Client: The target is a Trm112 family protein: MTDRRILFHKLLCEILSCPIEGEQCRCYFQPPESIKMNYPAIVYSLDDIDKTYANDGVYLSNRRYAVTVIDKDPDTSLVQKVTNLPMSRFDRHFKKDNLNHYIFNVYF

The starting nanobody is: QLQLVESGGGLVQAGGSLRLSCTASGSTGSMGWFRQGPGKEREFVAVISKSGDYKYYVDSVKGRFTISRDNAKNTLYLQMNSLKSEDTAVYYCAAKRSALEYFSYWGKGTRVTVSS

Every structure and binding change here is computed, not measured.

Binder Glu101 only grazes target Ser88 and Arg89. Does Glu101→Asp strengthen or weaken the complex?

Consultant: It is predicted to weaken it, so the starting design remains the baseline. No reliable pose emerges. Aspartate keeps the charge with less reach, but such faint contacts don't explain the loss.

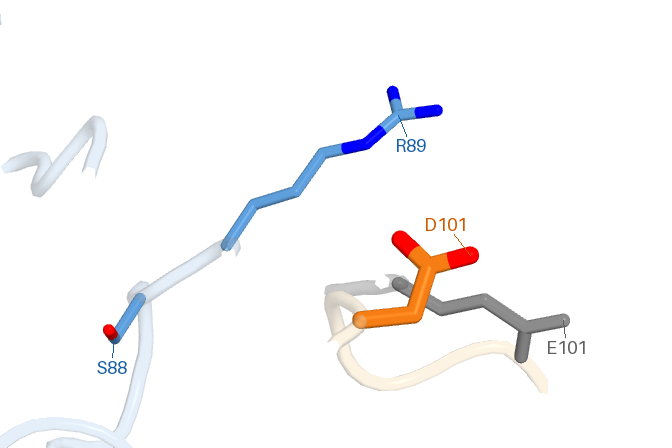
Glu101→Asp beside target Ser88 and Arg89, with the old side chain gray, the new orange and target residues blue. Each close-up shows one of several predicted models, with close polar atoms joined by dashes; a bond that most other predictions lack is treated as absent in the text.

Client: Binder Ser49 brushes target Gln80 and Asn84, while Tyr102 lies against target Met87, Ser88, Arg89, Asn105 and Tyr107. How does Ser49→Tyr + Tyr102→Glu alter recognition?

Consultant: Predicted recognition worsens, and the binder's placement becomes uncertain. Losing a ring against the target's strands could be responsible, as could added bulk at 49.

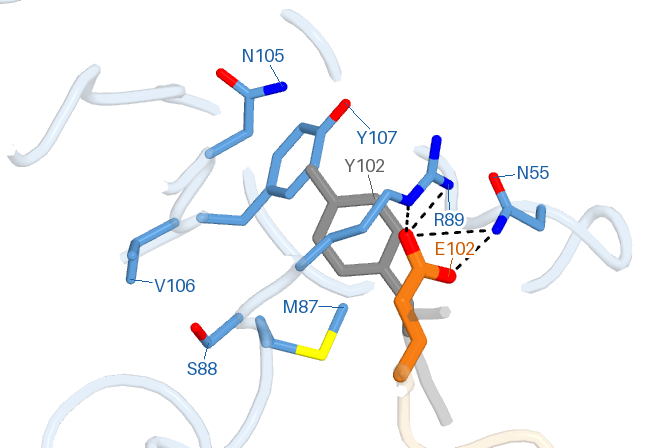
Tyr102→Glu beside target Met87, Arg89 and Tyr107.

Client: At that same contact, is Tyr102→Val alone favourable?

Consultant: No, it is modelled as unfavourable, without a dependable pose. Short, branched valine probably cannot cover the surface tyrosine spans.

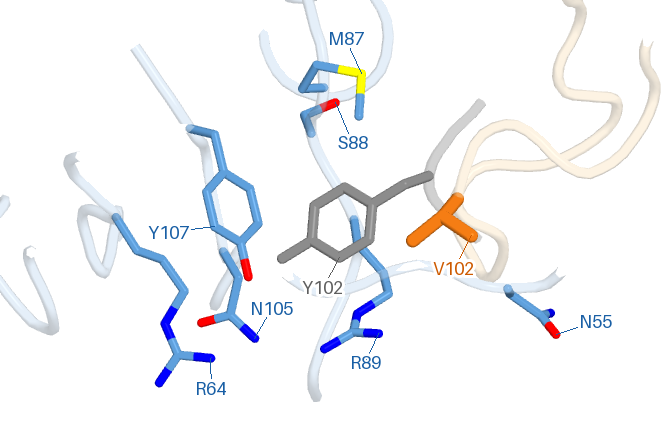
Tyr102→Val near target Met87, Arg89 and Tyr107.

Client: Binder Ala99 shares a backbone hydrogen bond with target Phe90, and Tyr102 covers those strands. Is Ala99→Pro + Tyr102→Phe worth keeping?

Consultant: Not especially; predicted binding barely changes, so the baseline stands. Proline preserves the bond and meets target Thr83, while phenylalanine keeps tyrosine's partners, suggesting the hydroxyl matters little.

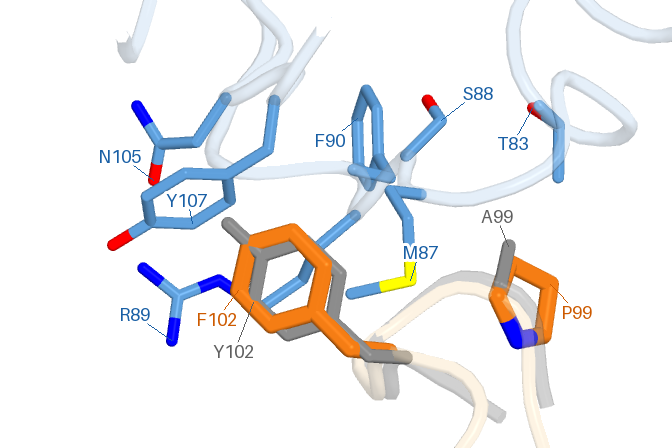
Ala99→Pro + Tyr102→Phe with target Thr83, Phe90 and Tyr107.

Client: Binder Val47 scarcely reaches target Asn84. Does Val47→Arg leave binding unchanged?

Consultant: No, computed binding goes down, with no clear docking position. A long, charged side chain may be hard to accommodate there.

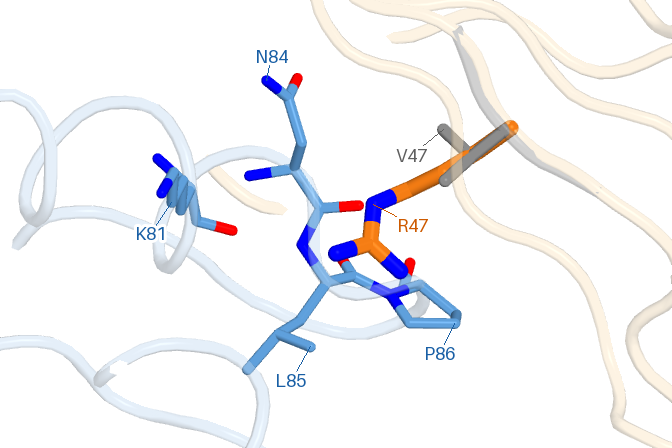
Val47→Arg overlaid on the baseline pose, near target Asn84 and Pro86.

Client: Binder Ala99 bonds to target Phe90's backbone, and Leu100 rests against that residue. Does Ala99→Pro + Leu100→Tyr strengthen or weaken the complex?

Consultant: It strengthens the modelled complex and becomes the baseline. Both contacts persist. Proline may stiffen the binder's loop, and tyrosine may suit its aromatic neighbour, but neither effect is isolated.

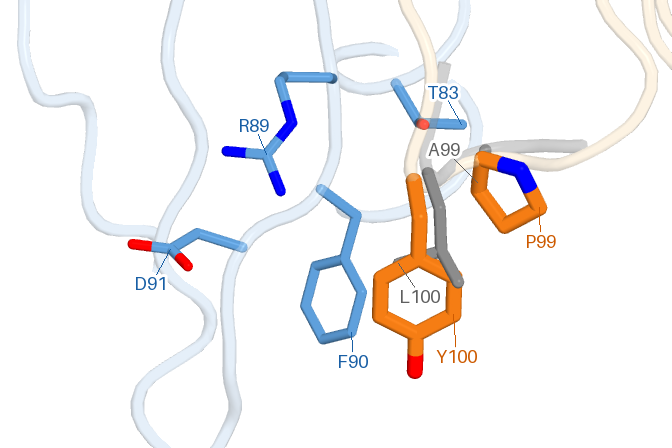
Ala99→Pro + Leu100→Tyr around target Phe90.

Client: Binder Phe103 sits against Pro86 in a target loop. What does Phe103→Met do to recognition?

Consultant: Predicted recognition improves, and Met103 joins the baseline. It contacts target Met87 instead. Binder Phe34 also gains target Leu60, and binder Ser49 gains packing and a backbone hydrogen bond with target Asn84. Flexible methionine may let the surfaces settle closer.

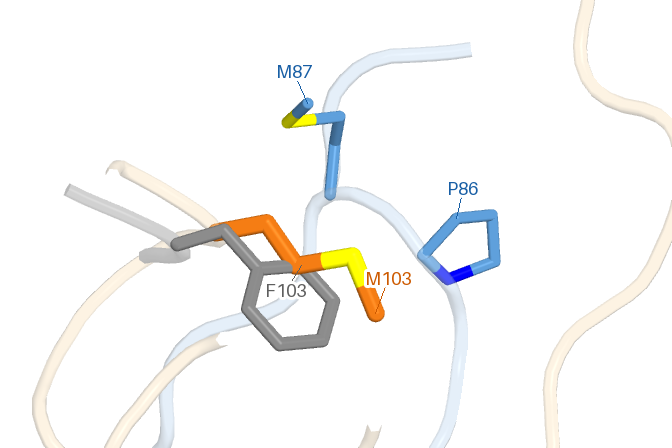
Phe103→Met beside target Pro86 and Met87.

Client: Binder Tyr56 touches target Ile15, Lys81, Asn84 and Leu85, and hydrogen-bonds to Lys81's backbone. Binder Pro99 bonds to target Phe90. Is Tyr56→Gln + Pro99→Phe favourable?

Consultant: No, the prediction is strongly unfavourable. Gln56 touches only target Leu11, and binder Ser49 loses its packing against Asn84. Phe99 keeps the backbone bond and meets target Thr83 and Phe90, while binder Lys96 gains a hydrogen bond to Thr83. Losing tyrosine's hold on the helices plausibly outweighs those additions, though either substitution could contribute.

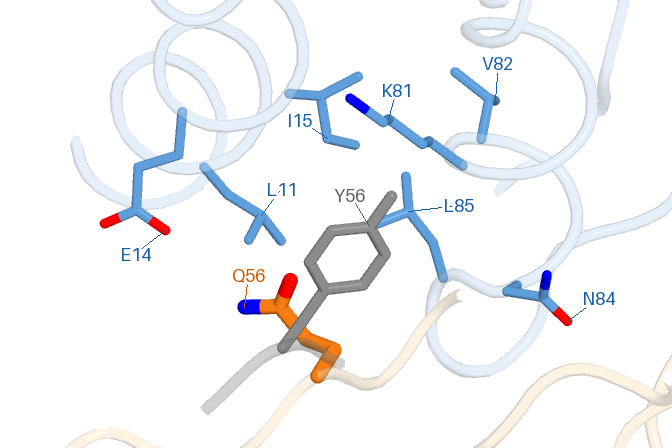
Tyr56→Gln among target Leu11, Ile15, Lys81 and Leu85.

Client: Binder Tyr54 lies along target Gln80 and Lys81, with a backbone hydrogen bond to Asn84. Binder Glu101 skims target Ser88 and Arg89. Is Tyr54→Arg + Glu101→Asp worth adopting?

Consultant: No, predicted binding declines sharply, leaving no trustworthy pose. Asp101 is already unfavourable alone, and arginine near target Lys81 may add charge repulsion.

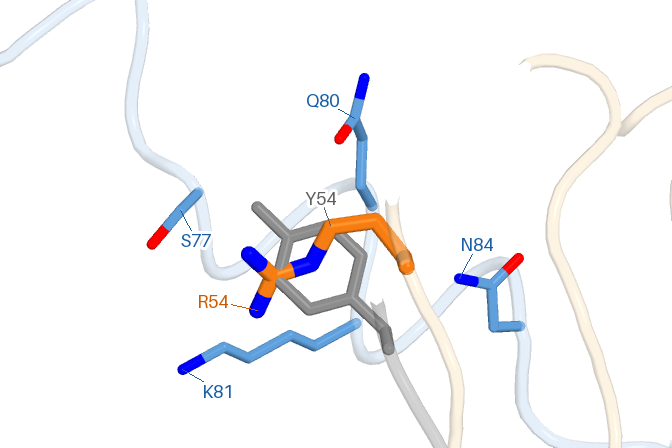
Tyr54→Arg beside target Gln80, Lys81 and Asn84.

Client: Against that same helix, does Tyr54→Ile leave binding unchanged?

Consultant: No, computed binding goes up, and Ile54 enters the baseline. It still touches target Gln80 and Lys81, although target Asn84 loses its backbone hydrogen bonds with binder positions 54 and 49 and its contact with binder Val47. A compact hydrophobic group may fit better, but the contacts alone don't explain the gain.

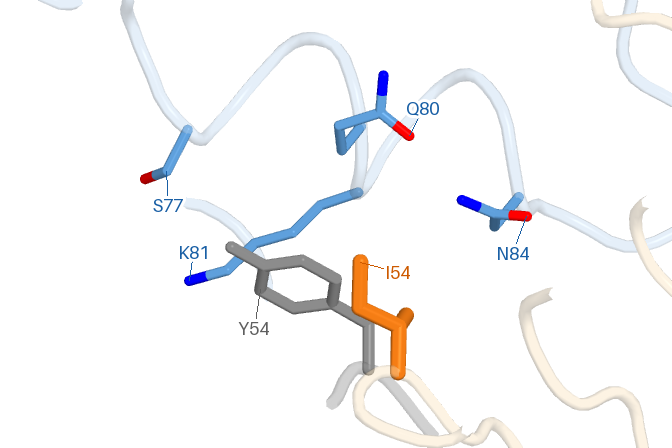
Tyr54→Ile beside target Gln80, Lys81 and Asn84.

Client: Binder Tyr102 still spans target Met87 to Arg89, Asn105 and Tyr107. Does Tyr102→Phe alone strengthen or weaken the complex?

Consultant: Neither, in the prediction, so tyrosine stays. The ring keeps the same partners, and binder Met103 regains a contact with target Met87 that the current baseline lacks. Again, the hydroxyl looks dispensable.

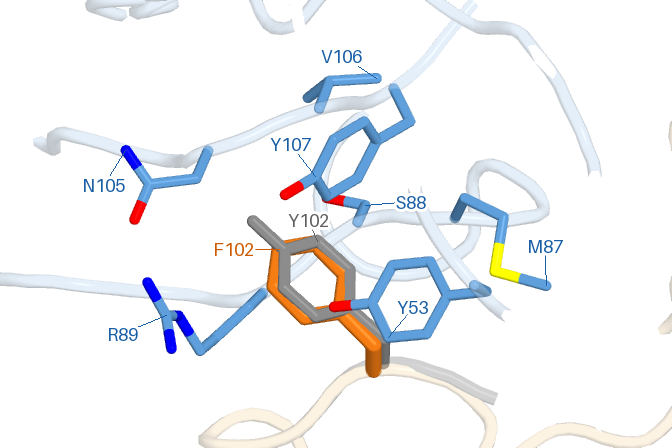
Tyr102→Phe with target Met87, Arg89 and Tyr107.

Client: Binder Lys96 hydrogen-bonds to the target backbone at Thr83 and Ser88, and Tyr100 leans on target Phe90. How does Lys96→Glu + Tyr100→Leu affect recognition?

Consultant: Modelled recognition worsens greatly, and the pose is unresolved. Glutamate cannot donate hydrogen bonds to backbone carbonyls as lysine does, though removing the ring at 100 may also cost something.

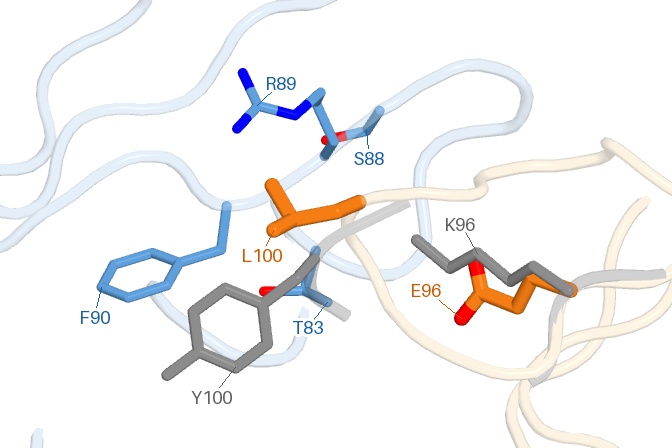
Lys96→Glu + Tyr100→Leu overlaid on the baseline pose, near target Thr83, Ser88 and Phe90.

Client: With binder Lys96 making those bonds and Glu101 just reaching target Ser88 and Arg89, is Lys96→Leu + Glu101→Gln favourable?

Consultant: No, it is predicted to be highly unfavourable, with no convincing placement. Both variants lacking lysine fare badly, which suggests its bonds matter, but each carries another substitution.

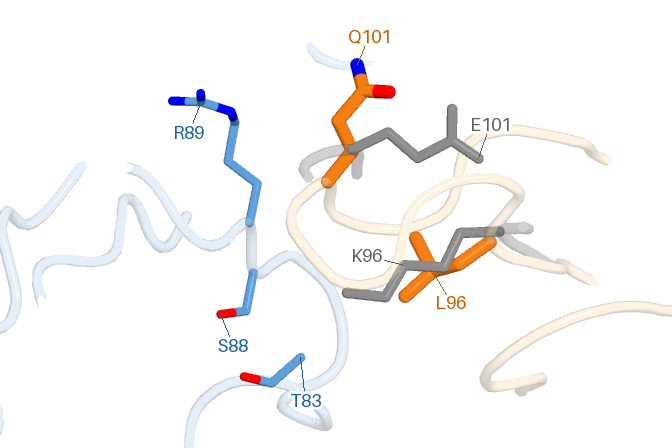
Lys96→Leu + Glu101→Gln overlaid on the baseline pose, near target Thr83, Ser88 and Arg89.

Client: Back at binder Tyr102, on the target's strands, would Tyr102→Leu be worth keeping?

Consultant: Not especially; expected binding hardly moves, and the baseline holds. Leucine loses target Asn105 but retains the other partners. Enough hydrophobic reach, which valine seemingly lacks, may matter more than aromaticity.

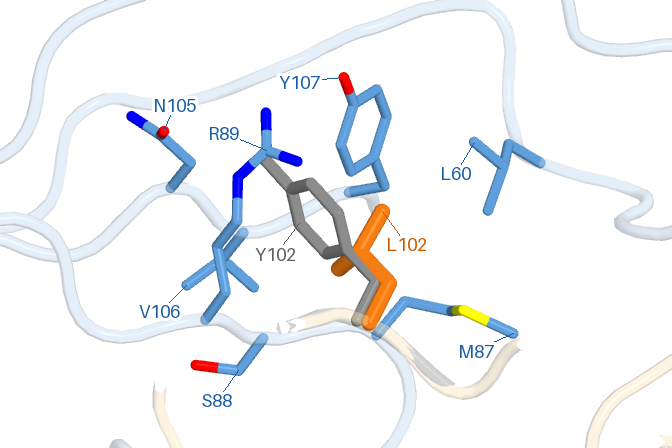
Tyr102→Leu with target Met87, Asn105 and Tyr107.

Client: Binder Ser49 touches target Asn84, and Pro99 bonds to target Phe90's backbone. Does Ser49→Leu + Pro99→Trp leave binding unchanged?

Consultant: No, predicted binding falls steeply, and no reliable arrangement appears. Both substitutions add bulk, so crowding at either site is plausible.

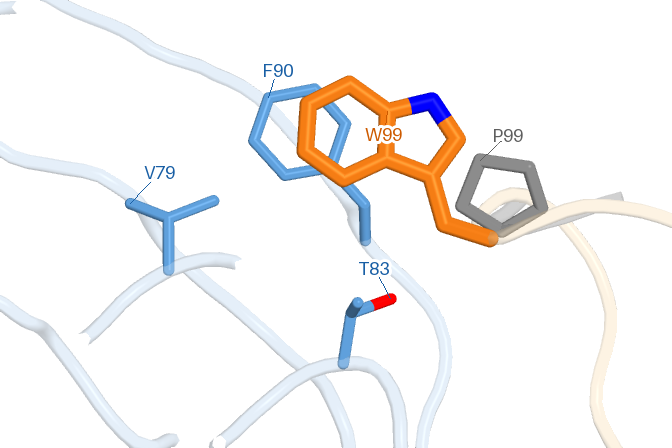
Pro99→Trp near target Val79, Thr83 and Phe90.

Client: Binder Ile54 rests on target Gln80 and Lys81. Does Ile54→His strengthen or weaken the complex?

Consultant: It greatly weakens the predicted complex. Histidine keeps both contacts, adding a hydrogen bond to target Gln80 and a backbone one with Asn84. Binder Val47 and Ser49 recover their lost interactions with Asn84, and binder Phe34 meets target Pro86. These gains don't explain the decline; partly burying a polar ring may cost more than its bonds repay.

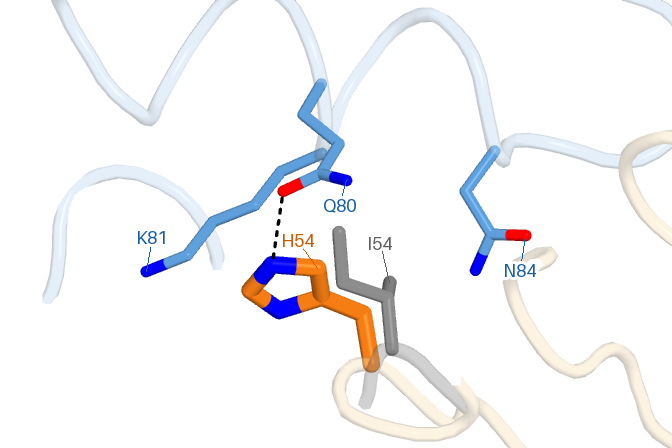
Ile54→His beside target Gln80, Lys81 and Asn84.

Client: Which design comes out best overall?

Consultant: The one carrying Tyr54→Ile + Ala99→Pro + Leu100→Tyr + Phe103→Met. It is predicted to bind far better than the start, with moderate confidence in its interface.

Its sequence is: QLQLVESGGGLVQAGGSLRLSCTASGSTGSMGWFRQGPGKEREFVAVISKSGDIKYYVDSVKGRFTISRDNAKNTLYLQMNSLKSEDTAVYYCAAKRSPYEYMSYWGKGTRVTVSS

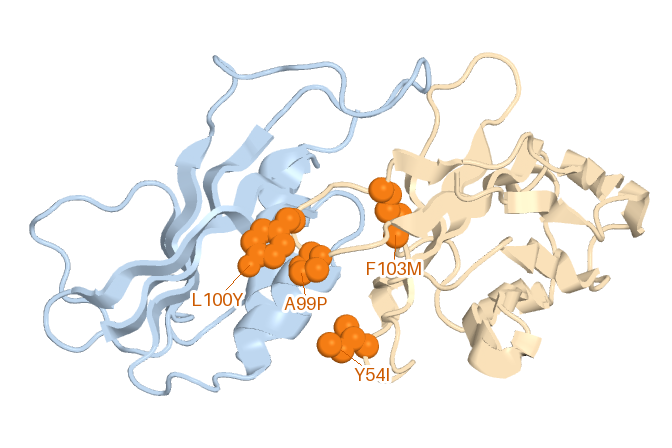
The whole final complex, target pale blue and binder pale orange, with side chains that differ from the start as orange spheres.

Client: What does this target want from a binder?

Consultant: Along the target's strands, the predictions favour Lys96 as a hydrogen-bond donor, Pro99 together with Tyr100 at target Phe90, and a sizeable hydrophobic side chain at 102, whether tyrosine, phenylalanine or leucine. Against the helices, they favour compact, nonpolar Ile54 and apparently Tyr56, which supplies both packing and a hydrogen bond. Flexible methionine is preferred to phenylalanine at 103, although its direct contact comes and goes.

They disfavour arginine at 47, histidine at 54, aspartate at 101 and valine at 102. Bulk at 49 or 99 and replacement of Tyr56 or Lys96 also look risky, though that evidence comes only from paired substitutions. Extra contacts alone do not ensure better predicted binding.